Variants of a minibinder against a Chloroflexota HU family DNA-binding protein

The target was an HU family DNA-binding protein from Chloroflexota, with the sequence: MNHTQRIAHVARQRRYLTKALVREAVESYFEVLAEDISTGDWVDLPGIGKLQVIQEDANVELTSFGSNGQRVKRRVTRRLRTRIRLYDRFKVRCRNK

The starting minibinder had the sequence: GRPLSEAEYREVARLVALAQRAIRAGEFDRAARYIREAGKYDAMVGIMFLFLMNRNHPDKREGRRLLEEIAAEIMRQ

Folding the sequences together gives this model.
């Protein structure tokens, strides 16, 4: 089931929902979720588990040229680390399939 | 969610239609009242329309404040 099919499925659950309303609400939810994830905190994924995305220091030097042409080196954080912790009830659901 | 009675179903339908009209009119205090009431009957729909209101709110900080306050209220029921 793809994203559009999931929206249609939800909209069919109640007469007072349309696909357009469900899509807009879902898009708003994911916009808020993305903002929360970007802070680096653990974020609940209801029914599934928790997700965290943090920025790690990486030993990566980037060389660039300043406005006067001199070489400028700086340490740049280049890596995101993603962690997922699944809820036990979700693990059971996956195994029983 | 428990099944709604026919009367409850019609009331939720009325409230969400009113909420949608209020959002389109930029009357967000009114929209919030309708969303709170709809959430008493159908928490999923209340939360859904809360995110709809938030996306359409011109004041980003106020929209987020209302979202957090009302979502917590609905989930306590």
């Amino acid at each position: 089931m793809n994203h559009t099919q999931r929206i249609a499925h939800v909209a069919r659950q109640r007469r007072y929902l349309t696909k357009a309303l469900v899509r807009e609400a879902v898009e708003s939810y994911f916009e808020v979720l993305a903002e929360d994830i970007s802070t680096g905190d653990w974020v609940d994924l209801p029914g599934i588990g928790k997700l965290q995305v943090i920025q790690e220091d990486a030993n990566v030097e980037l060389t660039s040229f300043g406005s006067n042409g001199q070489r400028v080196k700086r340490r740049v954080t280049r890596r995101l680390r993603t962690r997922i912790r699944l809820y036990d009830r979700f693990k059971v659901r996956c195994r029983n399939k | 969610g428990r099944p709604l009675s026919e009367a409850e179903y019609r009331e939720v339908a009325r409230l969400v239609a009113l909420a949608q009209r209020a959002i389109r009119a930029g009357e967000f205090d009114r929209a919030a009242r309708y969303i709170r009431e709809a959430g008493k009957y159908d928490a999923m729909v209340g939360i859904m329309f809360l995110f709809l209101m938030n996306r359409n709110h011109p004041d980003k900080r106020e929209g987020r404040r209302l979202l957090e306050e009302i979502a917590a209220e609905i989930m306590r029921q």

All structures and binding effects described here were computed rather than measured.

(1) The predicted affinity for the binder swap F to R at position 51 was severely compromised. In helix 3 of the starting design, F51 had rested against target A25, S28, Y29 and V32, with a backbone hydrogen bond to S28. The arginine candidate could not be placed reliably, probably because a charged group suited this largely nonpolar patch poorly. The starting design remained the parent sequence.

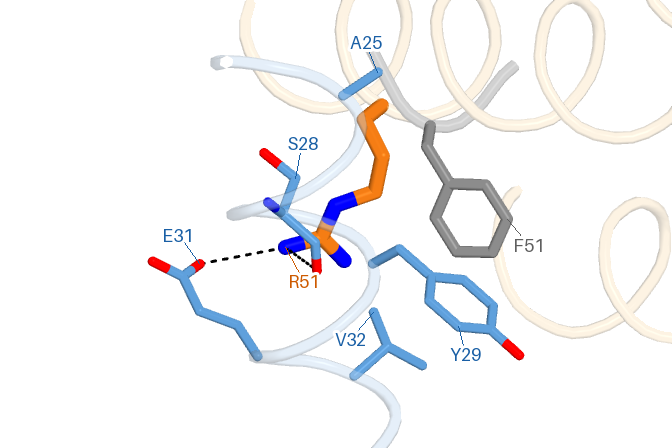
F to R at binder position 51, with the old side chain in gray, the new one in orange and target A25, S28, Y29, E31 and V32 in blue. Only one of the repeated predictions is pictured each time, with dashes for its possible hydrogen bonds; some don't hold up in repeat predictions, and the text doesn't count them.

(2) Swapping M to Y at position 48 weakened the predicted affinity for the target. Binder M48, in helix 3, had nestled among target L17, V22 and A25, whereas the tyrosine candidate gave no dependable binding geometry. A rigid ring with a polar tip may have fitted these aliphatic residues less well than flexible methionine did. M48 was retained.

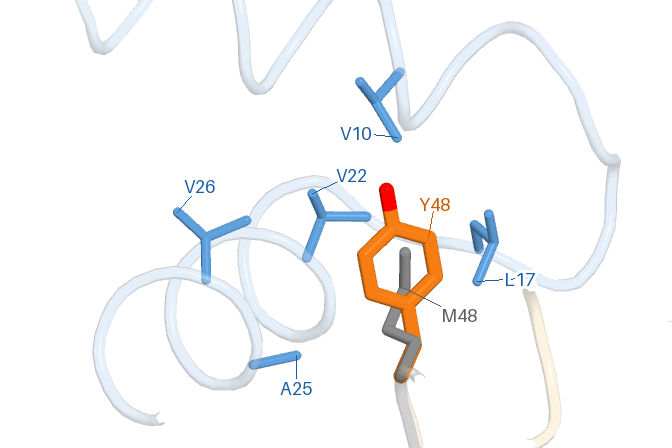
M to Y at binder position 48, beside target V10, L17, V22, A25 and V26.

(3) The computed binding call for D to N at position 42 was a loss. From a binder loop, D42 had lain against target R14, formed a salt bridge with it and hydrogen-bonded to target Y16. With asparagine, the binder's placement was uncertain. Because the amide is similar in size but neutral, the result suggested that the negative charge mattered. D42 was kept.

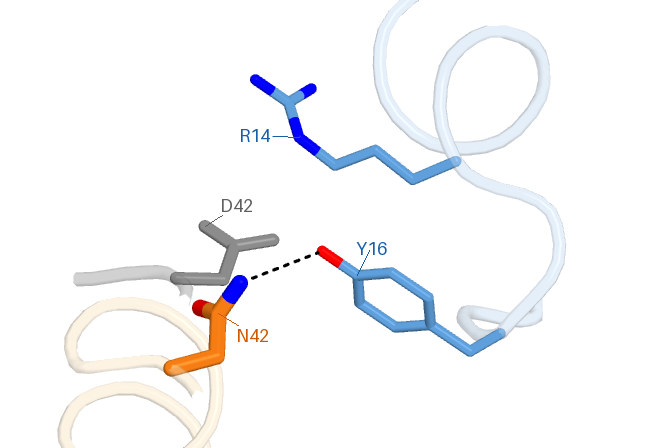
D to N at binder position 42, with target R14 and Y16.

(4) For F to Y at position 51 together with L to I at position 52, predicted affinity was improved. In helix 3, Y51 still touched target S28, Y29 and V32 but gave up the A25 contact and the backbone hydrogen bond to S28. I52 kept leucine's contact with target E24 and added A25. Elsewhere, binder Y9 lost its hydrogen bond to the target R15 backbone, while binder V16 and R55 eased away from target Y16 and E24, respectively. This candidate alone could not assign credit to either swap, and both entered the parent sequence.

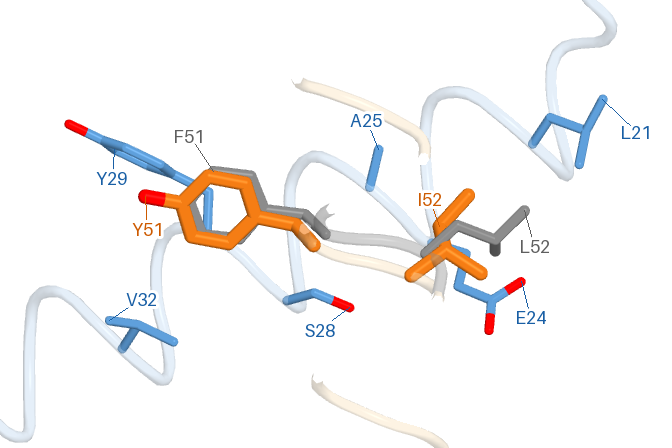
F to Y at binder position 51 and L to I at position 52, facing target L21, E24, A25, S28, Y29 and V32.

(5) Swapping D to W at position 42 greatly weakened the modelled affinity. The tryptophan leaned on target L17, abandoning the aspartate's salt bridge to R14 and hydrogen bond to Y16. Binder V12 and V45 also lost contact with target Y16, and a new hydrogen bond to it from binder E6 apparently did not compensate. As with asparagine, removal of the charge was a likely cause. The swap was dropped.

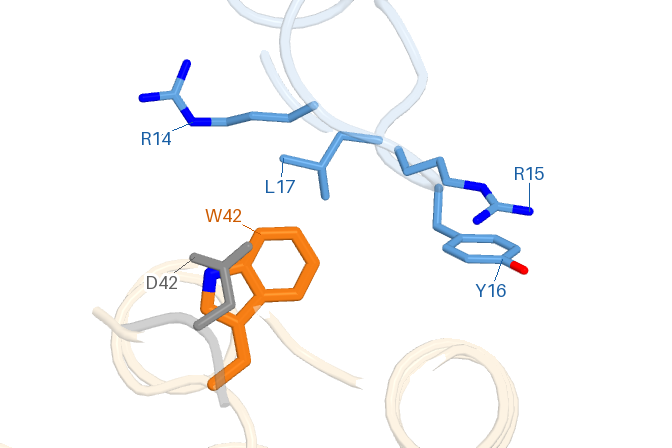
D to W at binder position 42, near target R14, R15, Y16 and L17.

(6) The predicted binding call for V to I at position 16 was a gain. This helix 1 valine had only grazed target Y16, whereas isoleucine, larger by one carbon, settled against the ring. Target Y16 also acquired a contact with binder L4 and lost that with binder A13. The added nonpolar reach plausibly closed a small gap, and the candidate became the parent sequence.

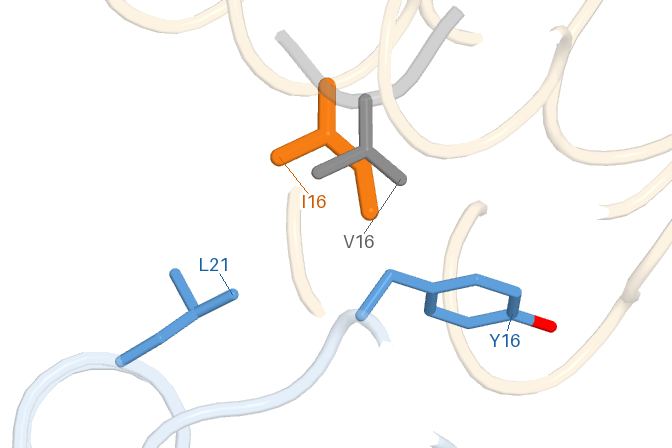
V to I at binder position 16, with target Y16 and L21.

(7) Computed affinity for M to R at position 48 was severely compromised. The parent's methionine had contacted target L17, L21, V22 and A25, and no trustworthy complex emerged with arginine. Although also long and flexible, arginine would have brought a charge into a hydrophobic cluster, where shedding its surrounding water was probably costly. The parent sequence stood.

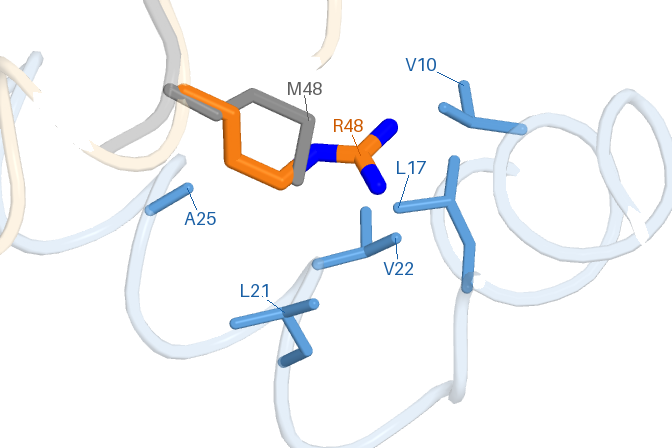
M to R at binder position 48, superimposed on the earlier design's pose, with target V10, L17, L21, V22 and A25.

(8) Swapping I to L at position 52 weakened the predicted affinity. Leucine preserved the contacts with target E24 and A25 and added L21. Binder Y51 gained a backbone hydrogen bond to target S28, binder R64 reached target V32, and binder R55 shifted its packing from target E31 to E24. These mostly added contacts did not explain the decline. The reversal did suggest that isoleucine had contributed to the gain in candidate 4, and I52 stayed.

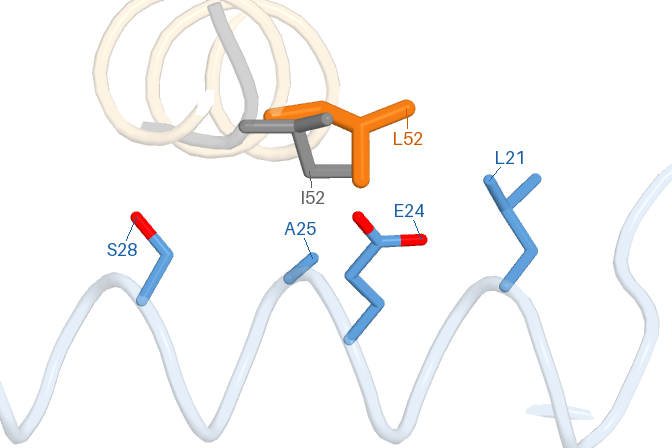
I to L at binder position 52, opposite target L21, E24, A25 and S28.

(9) The computed binding call for D to W at position 42 combined with I to K at position 52 was a large loss. D42 had engaged target R14 and Y16, and I52 had lain against target E24 and A25, but the new candidate had no reliable orientation. Tryptophan had already been very damaging alone, so the effect of lysine could not be determined. Neither swap was carried forward.

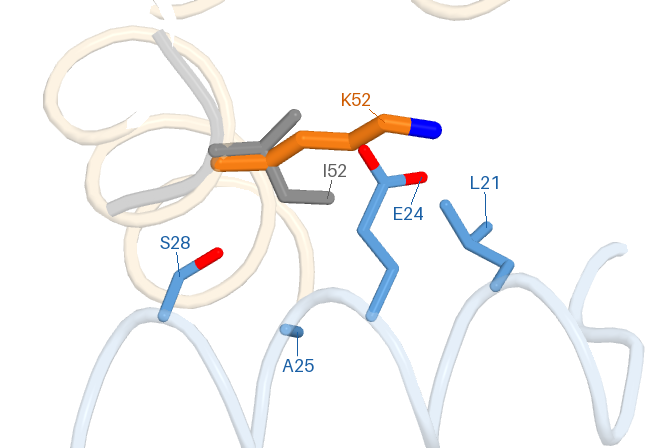
I to K at binder position 52, overlaid on the earlier design's pose, with target L21, E24, A25 and S28.

(10) For V to W at position 12 together with R to L at position 55, modelled affinity was severely compromised. V12, in helix 1, had touched target Y16. R55, in helix 3, had formed salt bridges with target E27 and E31 while lying along S28 and E31. The candidate's own contacts could not be established. Crowding by tryptophan, loss of charge pairing or both could have been responsible, and the parent sequence was unchanged.

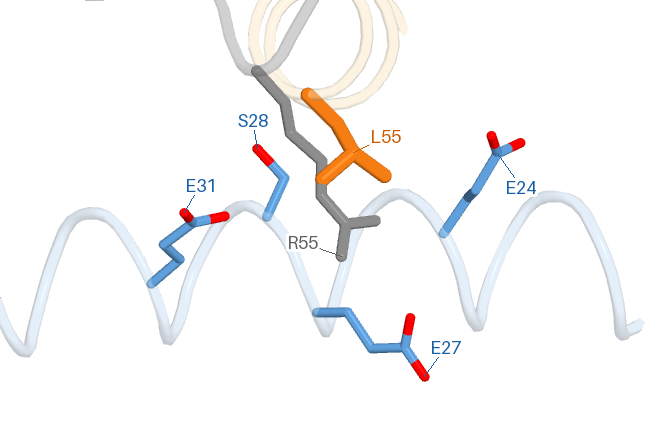
R to L at binder position 55, beside target E24, E27, S28 and E31.

(11) Swapping Y to V at position 51 sharply weakened the predicted affinity. Valine kept contact with target S28 and Y29 and picked up A25, but it no longer reached V32, which binder L67 now touched. A short, branched side chain probably could not cover this face of the target helix as an aromatic ring had. Y51 was retained.

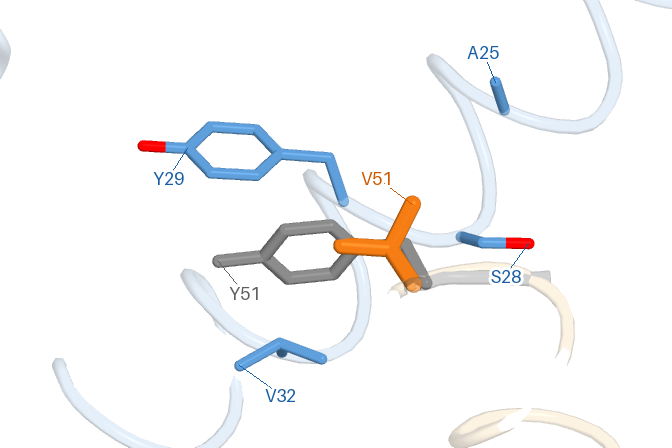
Y to V at binder position 51, with target A25, S28, Y29 and V32.

(12) The predicted binding call for Y to S at position 51 was a large loss. Serine still met target S28 and Y29 but fell short of V32, and binder L4 parted from target Y16. Taken with the arginine and valine results, this suggested that the site called for a broad, uncharged surface. The swap was discarded.

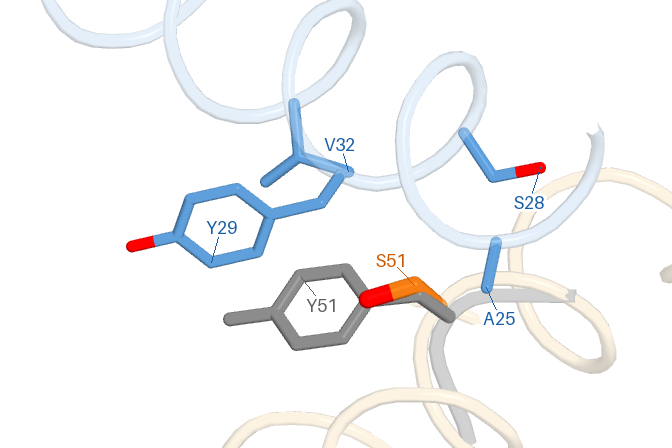
Y to S at binder position 51, facing target A25, S28, Y29 and V32.

(13) Computed affinity for F to L at position 49 was improved. The helix 3 phenylalanine had pressed against target L21, which leucine only brushed. However, binder I16 now reached L21, and binder D42 added close packing to its hydrogen bond with target Y16. The benefit may therefore have been indirect, with the smaller side chain letting other residues sit closer. This candidate became the parent sequence.

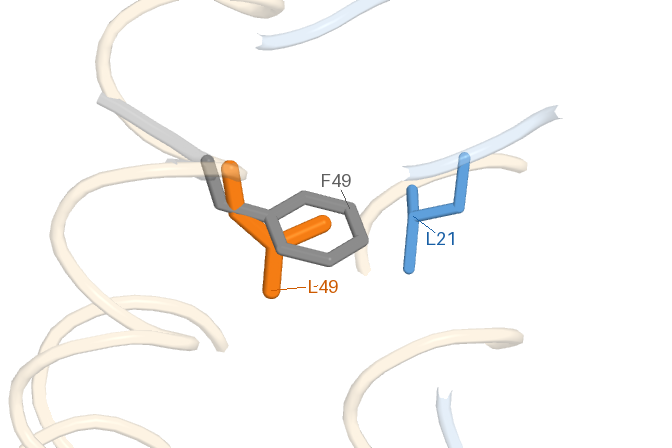
F to L at binder position 49, next to target L21.

(14) Swapping L to Y at position 49 weakened the modelled affinity. Tyrosine made fuller contact with target L21 than leucine had, and binder I52 also reached that residue. In exchange, binder I16 left L21, and binder L4 and D42 lost their packing against target Y16. This largely mirrored the previous candidate, supporting the inference that a ring here hindered the fit elsewhere. L49 was kept.

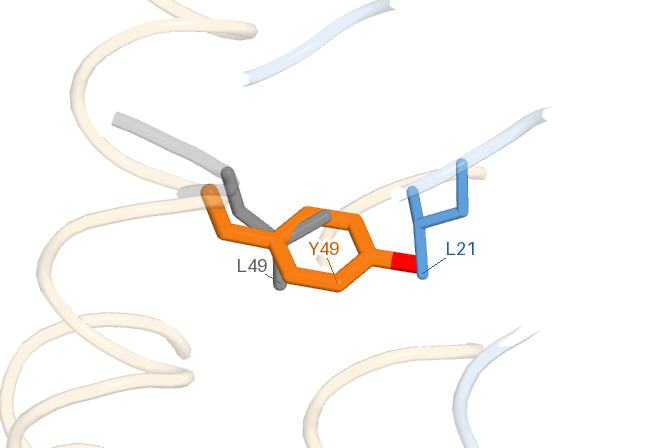
L to Y at binder position 49, with target L21.

(15) The computed binding call for L to S at position 49 was a loss. Leucine's glancing touch on target L21 gave way to no persistent target contact, and L21 traded its contact with binder M48 for one with I52. Smaller was thus not always better. Leucine may have supplied useful nonpolar bulk or supported helix 3 better than serine, a weaker helix former. The parent sequence was retained.

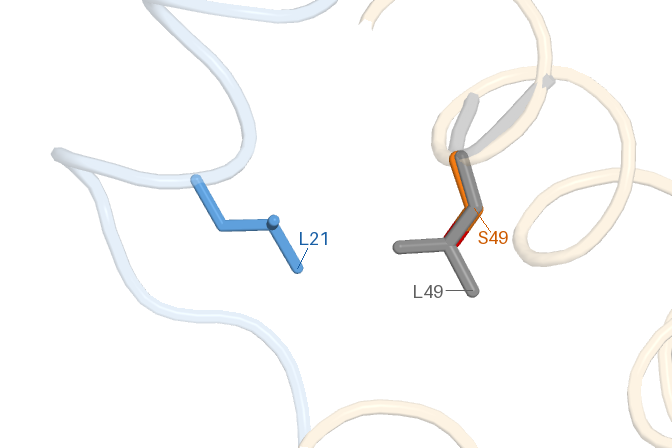
L to S at binder position 49, shown with target L21.

(16) Predicted affinity for M to I at position 44 was essentially unaltered. Both helix 3 side chains lay against target R14, although binder M48 lost its contact with target L21 in this candidate. Either hydrophobic residue appeared adequate beside the long arginine side chain. The swap was not carried forward.

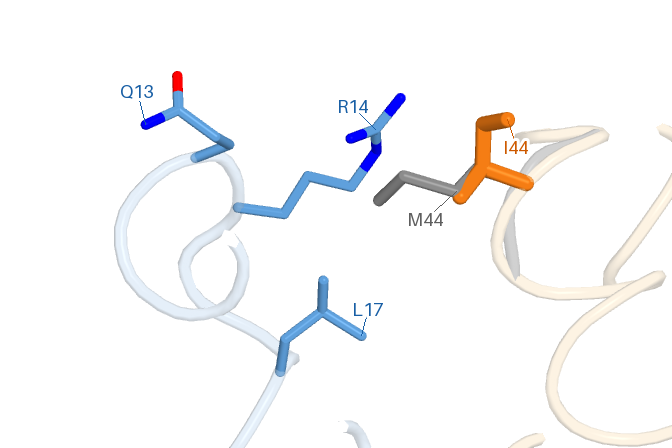
M to I at binder position 44, near target Q13, R14 and L17.

The best design overall was candidate 13, which was predicted to bind far better than the start. It carried V to I at position 16, F to L at position 49, F to Y at position 51 and L to I at position 52, and its interface was modelled with confidence.

Its sequence was: GRPLSEAEYREVARLIALAQRAIRAGEFDRAARYIREAGKYDAMVGIMLLYIMNRNHPDKREGRRLLEEIAAEIMRQ

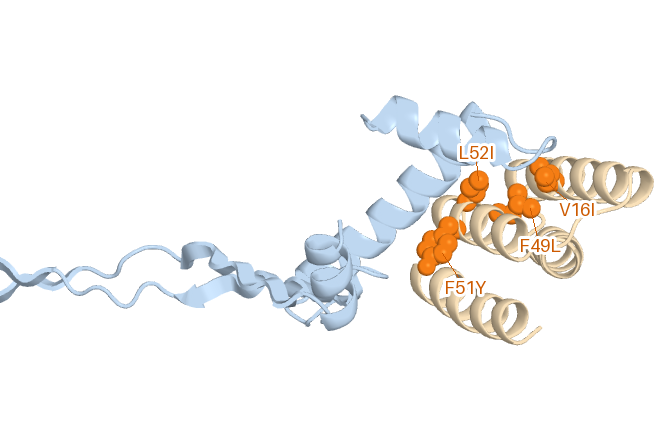
The whole final complex, with the target in pale blue, the binder in pale orange and side chains that differ from the start as orange spheres.

Overall, the predictions favored a nonpolar binder face with charged partners at its edges. Along the target helix, they favored an aromatic ring at binder position 51 over target S28, Y29 and V32, although tyrosine and phenylalanine were never compared in isolation. Flexible methionine suited position 48, among target L17, L21, V22 and A25, and isoleucine was preferred to leucine at position 52. At position 49, medium-sized leucine fared better than either ring or serine, despite little direct contact.

At the target loop, the predictions favored aspartate at binder position 42, paired with target R14 and Y16, and isoleucine at position 16, which joined binder L4, Y9, V12 and V45 around that tyrosine. Position 44 accepted methionine or isoleucine. Further salt bridges linked binder E6 to target R15, binder R55 to target E27 and E31, and binder R64 to target D36, though none of these binder residues was swapped alone. The changes to avoid, on these predictions, were arginine at position 48 or 51, tyrosine at 48, a small side chain at 51 and loss of the negative charge at 42.